# Fitting a minibinder to an acidic surface

How can a small protein grip a surface crowded with carboxylates? These groups are costly to pull out of water, and at this largely helical site they lie among tyrosines and small nonpolar patches. The target is a DUF4240 domain-containing protein from Xanthocytophaga flavus.

Target sequence: MTEPQFWQVVEEACQYTGNIPFQHTDLKASHLIDTLSNFNKEDIIDFERILQIKVIEARQHYNVSALYEIIDGPGISDDCYLYFLYALIAQGQKIVDTALYHPDTLAPVLEPTSDIDAECFMYIADEAFEKRFGTSAPEEEYPRNQVEDMELPVSSKRIGQQWEYDDLPVRFPTLWQKFKRD

Starting binder, 67 residues: MRTAYSLYWQLRLELREVFGPDADREELVRVVKAAAERIAGPKRRYDDEDFERLLREIRRELRELRR

Predicted complex (target, then binder):
Amino acid sequence: MTEPQFWQVVEEACQYTGNIPFQHTDLKASHLIDTLSNFNKEDIIDFERILQIKVIEARQHYNVSALYEIIDGPGISDDCYLYFLYALIAQGQKIVDTALYHPDTLAPVLEPTSDIDAECFMYIADEAFEKRFGTSAPEEEYPRNQVEDMELPVSSKRIGQQWEYDDLPVRFPTLWQKFKRD
Amino acid sequence: MRTAYSLYWQLRLELREVFGPDADREELVRVVKAAAERIAGPKRRYDDEDFERLLREIRRELRELRR
Repeated sequence: MTEPQFWQVVEEACQYTGNIPFQHTDLKASHLIDTLSNFNKEDIIDFERILQIKVIEARQHYNVSALYEIIDGPGISDDCYLYFLYALIAQGQKIVDTALYHPDTLAPVLEPTSDIDAECFMYIADEAFEKRFGTSAPEEEYPRNQVEDMELPVSSKRIGQQWEYDDLPVRFPTLWQKFKRD
Repeated sequence: MRTAYSLYWQLRLELREVFGPDADREELVRVVKAAAERIAGPKRRYDDEDFERLLREIRRELRELRR
């Protein structure tokens, strides 16, 4: 599986659920699981590998942590931030690119009730693997465990402009007005 | 902090022992979410103490349904 094919299957799930950003996360995951369960083992593992790379890349950008601080902060745990990173990837390449470089323009598609806890996306490849090959395989054959043993581009390097909390209203005024107004 | 989906994932095999190997995935997820809401209230996320309690309580309910 290539990166364009990864985005194609993710965006097909978005289309199946009506192209409504940050909604229907379980239905998107179910559609992806069904799609991937028709793929060979290598493509299912590649989906997990590319998914983890995209989460790492999103985590590198200061804009993404700023976005999350505004919509769900303050006092956010690392686990909840990770679920949000998966929620971004679930919306497709265009929304991810917007979050990386122009996050304030996402204000129209984010609501306090938006579905931003996409823990289910962490298990899509493993669920597709179980659906295709059954549950009797050794744990080390599961896509998440296969990818865990790989050398991914794991970098702590941050990208973009660092921010302090007091910067957020000036840098991201549309998001701030919508989520943090007095 | 973990969501109700993590409960489903940990219980997925036990759920299929009760409801059948061909049970609809979305229905099993809904069953777990409903049980979590009934036991610990409507929450987006559960802390470690609530999560472990939910896991134990739902397992107990599943064992009682197994006949």

All structures here, and all effects of mutations on binding, are computed rather than measured. Mutations are always in the binder, and each mutant is compared with the parent sequence, the best design up to that point.

## 1. Positions 12 and 45

Q: Arg12, in helix 1, forms a salt bridge with target Glu130. Loop residue Arg45 pairs with target Asp72 and Asp117 and rests against Cys80. What follows from Arg12 to Lys with Arg45 to Asn?

A: A large predicted loss, with no reliable bound arrangement. Lysine keeps its charge while asparagine is neutral and short, so position 45 is a plausible cause, but neither mutation is isolated.

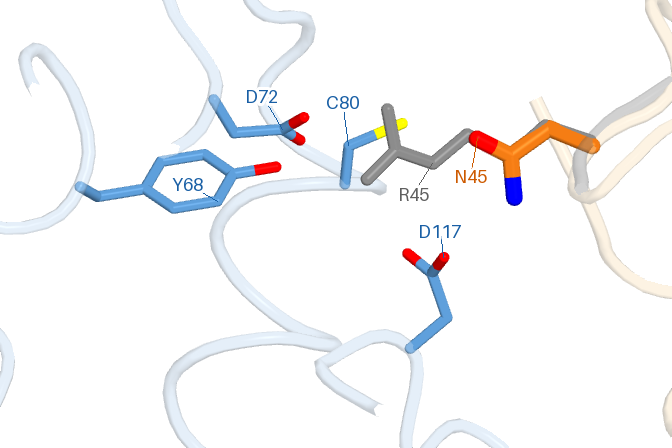
Arg45 to Asn, overlaid on the parent's pose, with the old side chain gray, the new one orange, and target Tyr68, Asp72, Cys80 and Asp117 blue. Each close-up shows one of several predicted models, with close polar atoms joined by dashes; some don't hold up in repeat predictions, and the text doesn't count them.

## 2. Positions 8 and 9

Q: In helix 1, Tyr8 grazes target Glu127, while Trp9 lies against target Tyr123, Asp126 and Glu127. How do Tyr8 to His and Trp9 to Arg fare together?

A: Predicted binding is greatly reduced, and the binder cannot be placed with confidence. Large aromatic surfaces may matter more here than added positive charge.

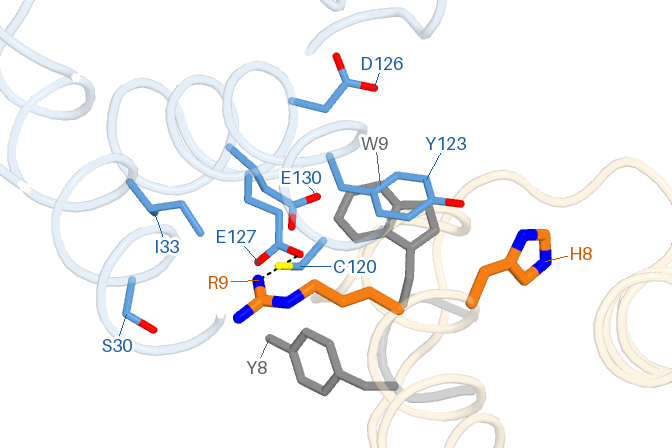
Tyr8 to His and Trp9 to Arg near target Tyr123, Asp126, Glu127 and Glu130.

## 3. Positions 26 and 31

Q: In helix 2, Glu26 touches target Leu27 and hydrogen-bonds to Ser30; binder Val31 has no lasting target contact. What do Glu26 to Leu and Val31 to Ile do?

A: They are predicted to stabilize the complex, and both are carried forward. Leu26 meets target Asp26, Leu27 and Ser30, binder Arg25 gains a hydrogen bond to the Asp26 backbone, and Ile31 stays uninvolved. Removing a negative charge near Asp26 probably helps, though Ile31 could contribute indirectly.

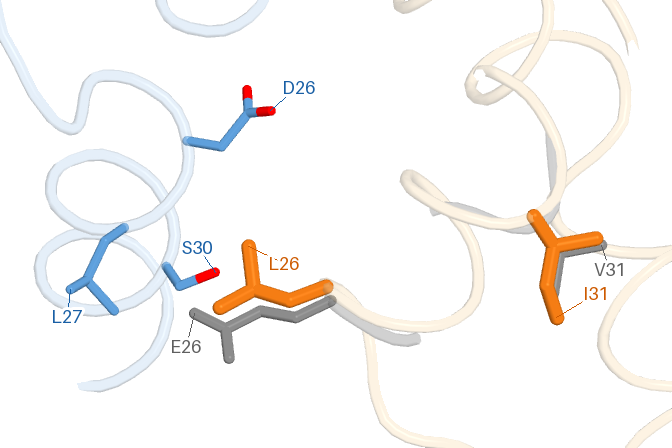
Glu26 to Leu and Val31 to Ile, with target Asp26, Leu27 and Ser30.

## 4. Position 13

Q: Leu13, in helix 1, leans on target Thr135. What is the effect of Leu13 to Ser?

A: Predicted binding is reduced. Serine keeps no steady contact, presumably because it is too short to reach the threonine.

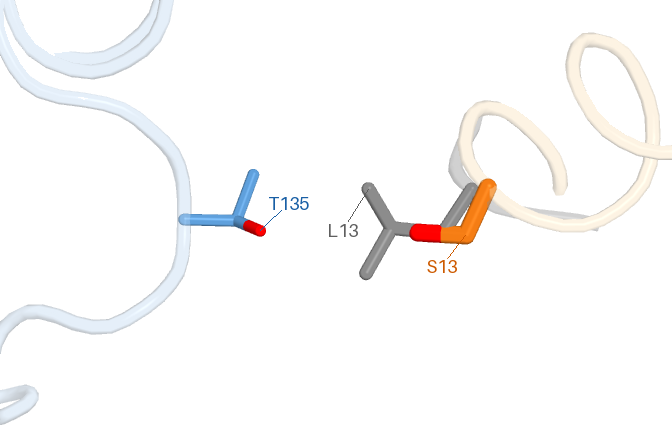
Leu13 to Ser beside target Thr135.

## 5. Positions 29 and 65

Q: Val29, in helix 2, just brushes target Asp26; Leu65, in helix 3, lacks a regular target partner. What comes of Val29 to Leu with Leu65 to Ala?

A: A predicted gain, making this mutant the parent sequence. Leu29 settles against target Asp26, although binder Leu26 loses contact with target Leu27. Leucine's longer reach is a likely reason, but Ala65 may share the credit.

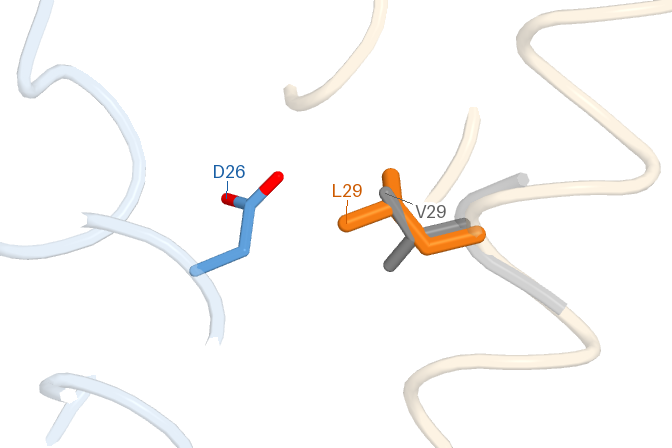
Val29 to Leu beside target Asp26.

## 6. Positions 44 and 45

Q: Loop residues Arg44 and Arg45 each pair with target Asp72 and Asp117, and Arg45 also contacts target Tyr68 and Cys80. What happens with Arg44 to Lys and Arg45 to Asn?

A: The pair is predicted to destabilize the complex severely. Lys44 rests on target Cys80 and Asn45 hydrogen-bonds to target Tyr83, but the loop's salt bridges vanish, as do backbone hydrogen bonds from binder Met1 and Thr3. Arginine's broad guanidinium group may span these aspartates as the replacements cannot.

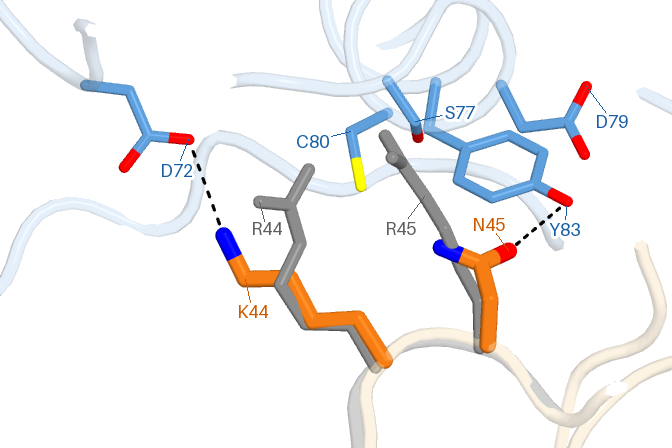
Arg44 to Lys and Arg45 to Asn, with the parent overlaid on the mutant's pose, near target Asp72, Cys80 and Tyr83.

## 7. Position 6

Q: Ser6, in helix 1, lightly touches target Glu119 and Tyr123. How does Ser6 to Asp fare?

A: It brings a predicted loss. The new carboxylate sits close to target Glu119, and the like charges probably repel.

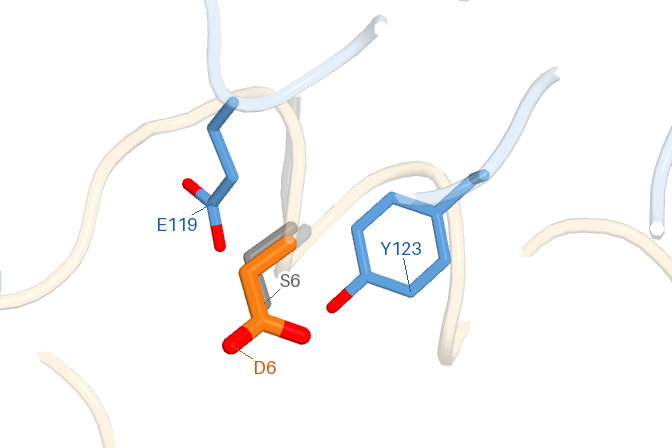
Ser6 to Asp near target Glu119 and Tyr123.

## 8. Positions 26 and 29

Q: Leu26 contacts target Asp26 and Ser30, and Leu29 shares that aspartate. What results from Leu26 to Glu with Leu29 to Val?

A: Predicted binding is reduced. Glu26 recovers its hydrogen bond to target Ser30, but Val29 hardly reaches target Asp26, whose backbone loses its bond to binder Arg25. Since Ile31 and Ala65 remain, this reversal suggests that the leucines, taken together, are useful in themselves.

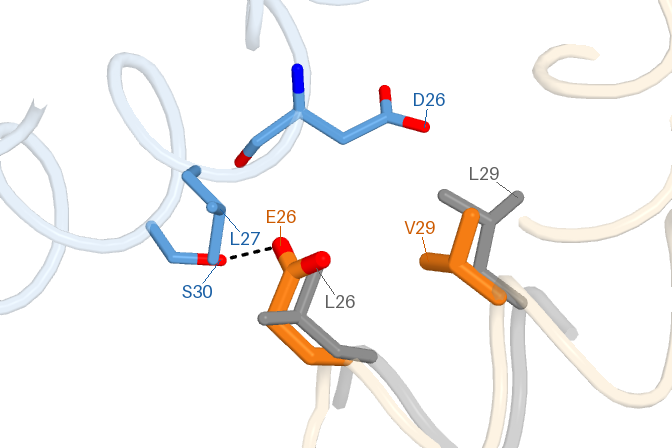
Leu26 to Glu and Leu29 to Val, with target Asp26, Leu27 and Ser30.

## 9. Positions 12 and 45

Q: Arg12 pairs with target Glu130, and Arg45 with target Asp72 and Asp117. What do Arg12 to Glu and Arg45 to Glu do?

A: They cause a large predicted loss, leaving no trustworthy model of the contacts. Each charge reversal would set acid against acid, so repulsion is a likely cause.

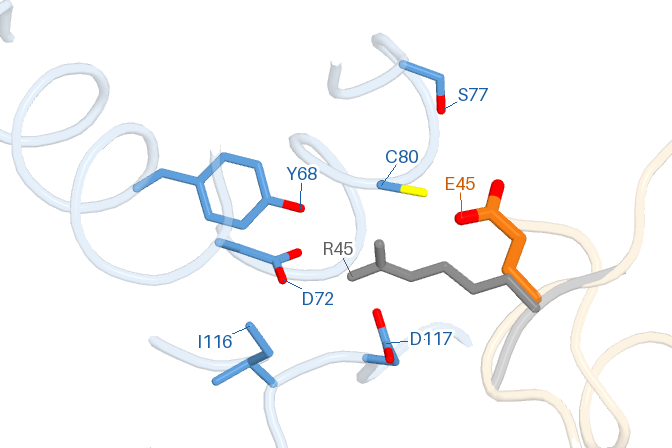
Arg45 to Glu, overlaid on the parent's pose, near target Tyr68, Asp72, Cys80 and Asp117.

## 10. Position 8

Q: Tyr8 makes glancing contact with target Glu127. What is the effect of Tyr8 to Lys?

A: Predicted binding is sharply reduced, and the binder's placement becomes uncertain. Tyrosine's faint contact does not explain this; its ring may support neighboring interface residues.

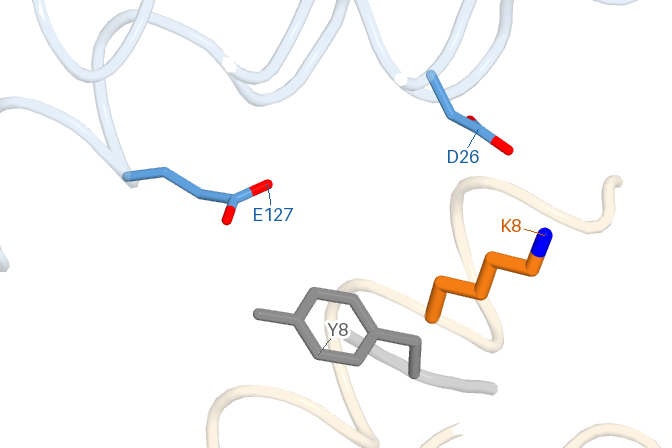
Tyr8 to Lys, overlaid on the parent's pose, with target Asp26 and Glu127.

## 11. Positions 12 and 25

Q: Arg12 pairs with target Glu130. Arg25, in helix 2, pairs with target Glu127, hydrogen-bonds to Ser30 and the Asp26 backbone, and touches Ile33. What follows from Arg12 to Pro with Arg25 to Thr?

A: The mutations are predicted to destabilize the complex greatly, and no dependable binding geometry emerges. Both remove positive charge; proline may also distort helix 1, and threonine probably lacks the necessary reach. Their shares cannot be separated.

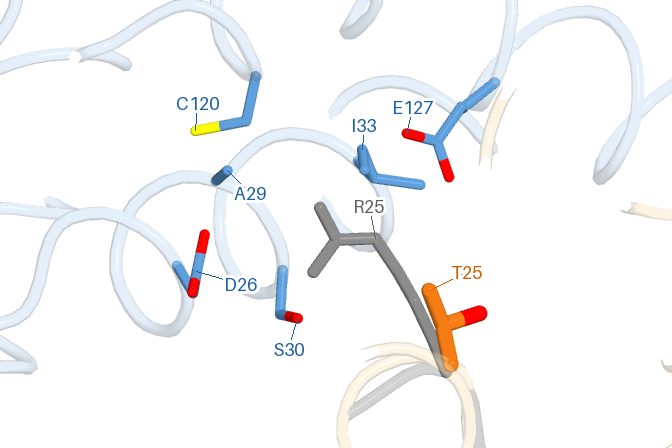
Arg25 to Thr, overlaid on the parent's pose, near target Asp26, Ser30, Ile33 and Glu127.

## 12. Position 6

Q: Ser6 lightly touches target Glu119 and Tyr123. How does Ser6 to Ala fare?

A: Predicted binding is improved, and Ala6 joins the parent sequence. Its own contacts stay faint, but binder Arg2 gains a salt bridge with target Glu119 and a hydrogen bond to Tyr123. Binder Tyr5 now lies against target Glu127, while Arg25 releases the target's Asp26 backbone. Alanine may steady the start of the helix without aspartate's repulsion.

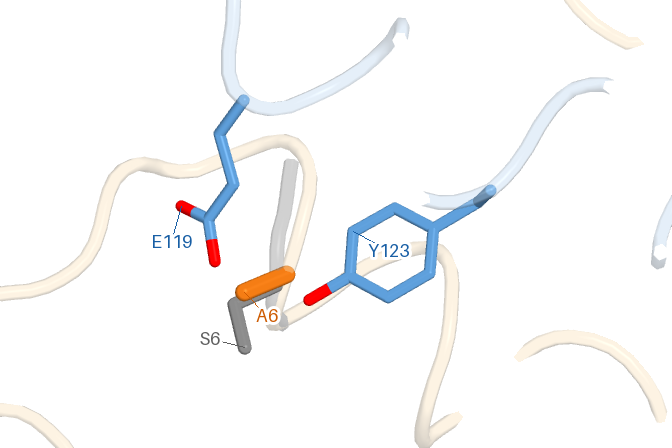
Ser6 to Ala near target Glu119 and Tyr123.

## 13. Positions 12 and 45

Q: With Arg12 engaging target Glu130, and Arg45 engaging target Tyr68, Asp72, Cys80 and Asp117, what comes of Arg12 to Glu plus Arg45 to Lys?

A: The predicted loss is large, with no convincing docked structure. Keeping a positive charge at 45 is not enough in this combination, perhaps because Glu12 repels target Glu130.

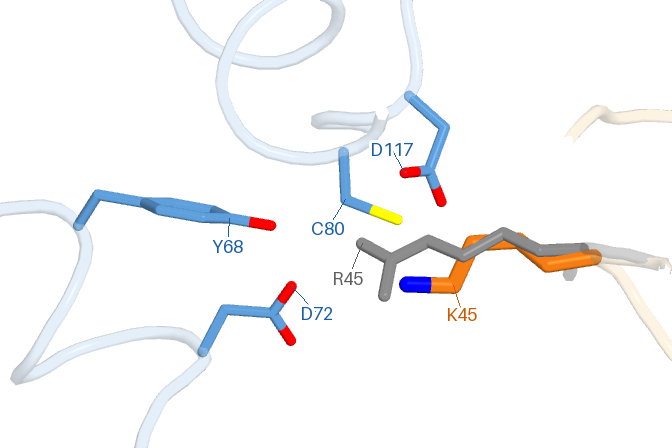
Arg45 to Lys, overlaid on the parent's pose, near target Tyr68, Asp72, Cys80 and Asp117.

## 14. Position 8

Q: Tyr8 now rests against target Glu127 and hydrogen-bonds to it. What does Tyr8 to Gln do?

A: Predicted binding is greatly reduced. Gln8 has no persistent contact, binder Tyr5 shifts from target Tyr123 toward Asp26 and Glu119, and binder Arg2 loses its bonds to target Glu119 and Tyr123. As with lysine and histidine, losing tyrosine's ring may unsettle the surrounding interface.

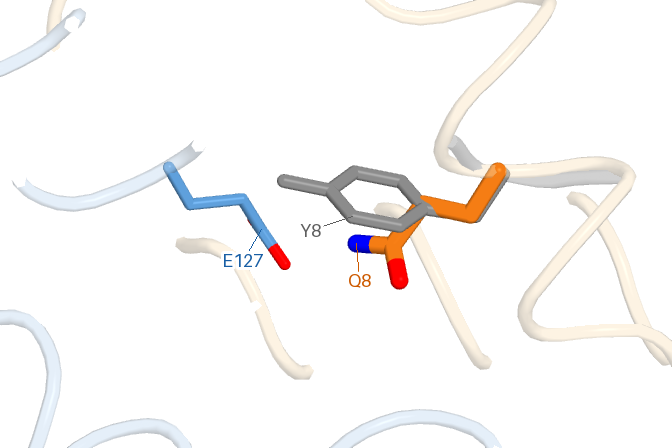
Tyr8 to Gln beside target Glu127.

## 15. Positions 13 and 29

Q: Leu13 contacts target Thr135, and Leu29 contacts target Asp26. What results from Leu13 to Gln with Leu29 to Lys?

A: A predicted loss. Gln13 only skims Thr135, and Lys29 forms a salt bridge with Asp26 while binder Lys33 loses its own. The mutant seems to trade one ion pair for another while giving up packing.

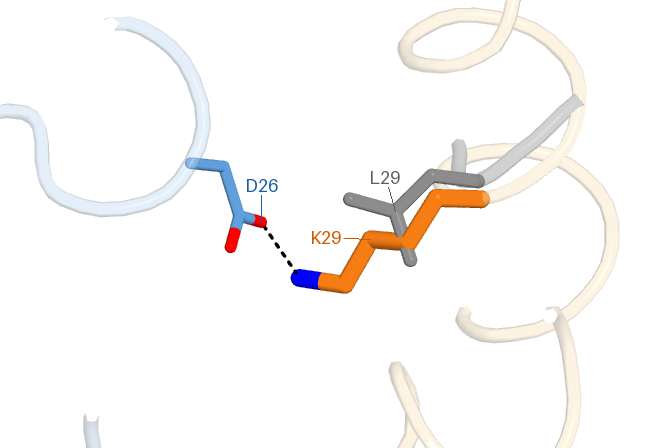
Leu29 to Lys beside target Asp26.

## 16. Position 12

Q: Arg12 lies along target Glu130 in a salt bridge. What is the effect of Arg12 to Glu alone?

A: It is predicted to destabilize the complex severely, with no reliable placement. This mutation suffices for a large loss, probably by replacing attraction with repulsion, so mutants 9 and 13 reveal little about position 45.

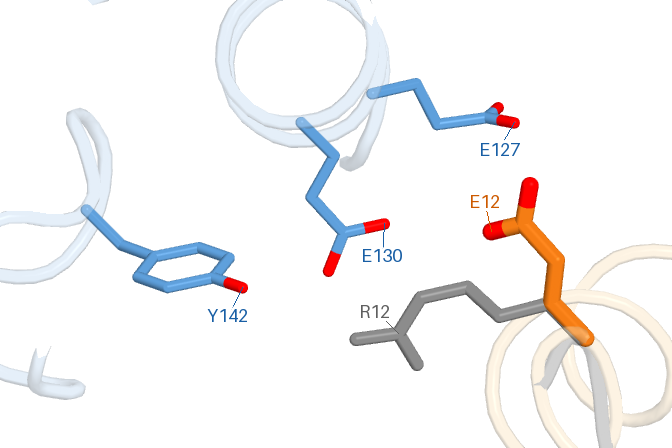
Arg12 to Glu, overlaid on the parent's pose, near target Glu127, Glu130 and Tyr142.

## What this target wants

Mutant 12 is the best design, carrying Ser6 to Ala, Glu26 to Leu, Val29 to Leu, Val31 to Ile and Leu65 to Ala. Its predicted binding is greatly improved over the start, and its interface is modelled with confidence.

Final binder: MRTAYALYWQLRLELREVFGPDADRLELLRIVKAAAERIAGPKRRYDDEDFERLLREIRRELREARR

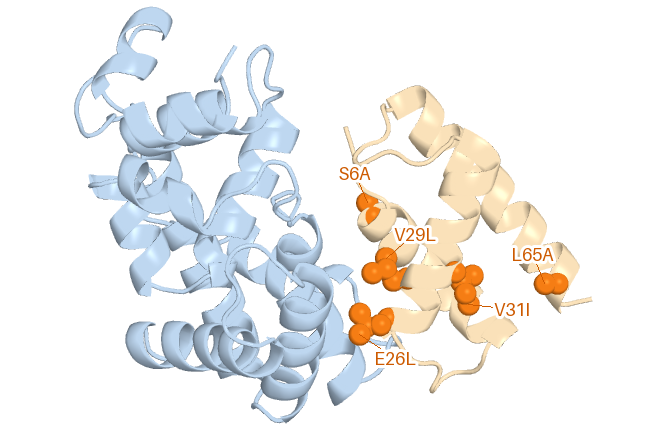
The final complex, with the target pale blue, the binder pale orange, and side chains changed from the start as orange spheres.

The predictions favor arginines facing the target's acids: Arg12 at Glu130, and Arg44 and Arg45 at Asp72 and Asp117. In the final model, binder Arg25 also pairs with target Asp34 and Glu127, Arg2 with target Glu119, and Lys33 with target Asp26. Of these charged residues, only Arg12 is tested alone.

They also favor aromatic Tyr8 and Trp9, alongside Tyr5, over the target helix bearing Tyr123 and Glu127. Leucine suits position 13, against target Thr135, and positions 26 and 29, around target Asp26. Small, uncharged alanine suits position 6.

The predictions disfavor acids at binder positions 6, 12 and probably 26, polar replacements for Leu13, and the assumption that any positive charge helps on an acidic surface: lysine is a poor substitute for Tyr8.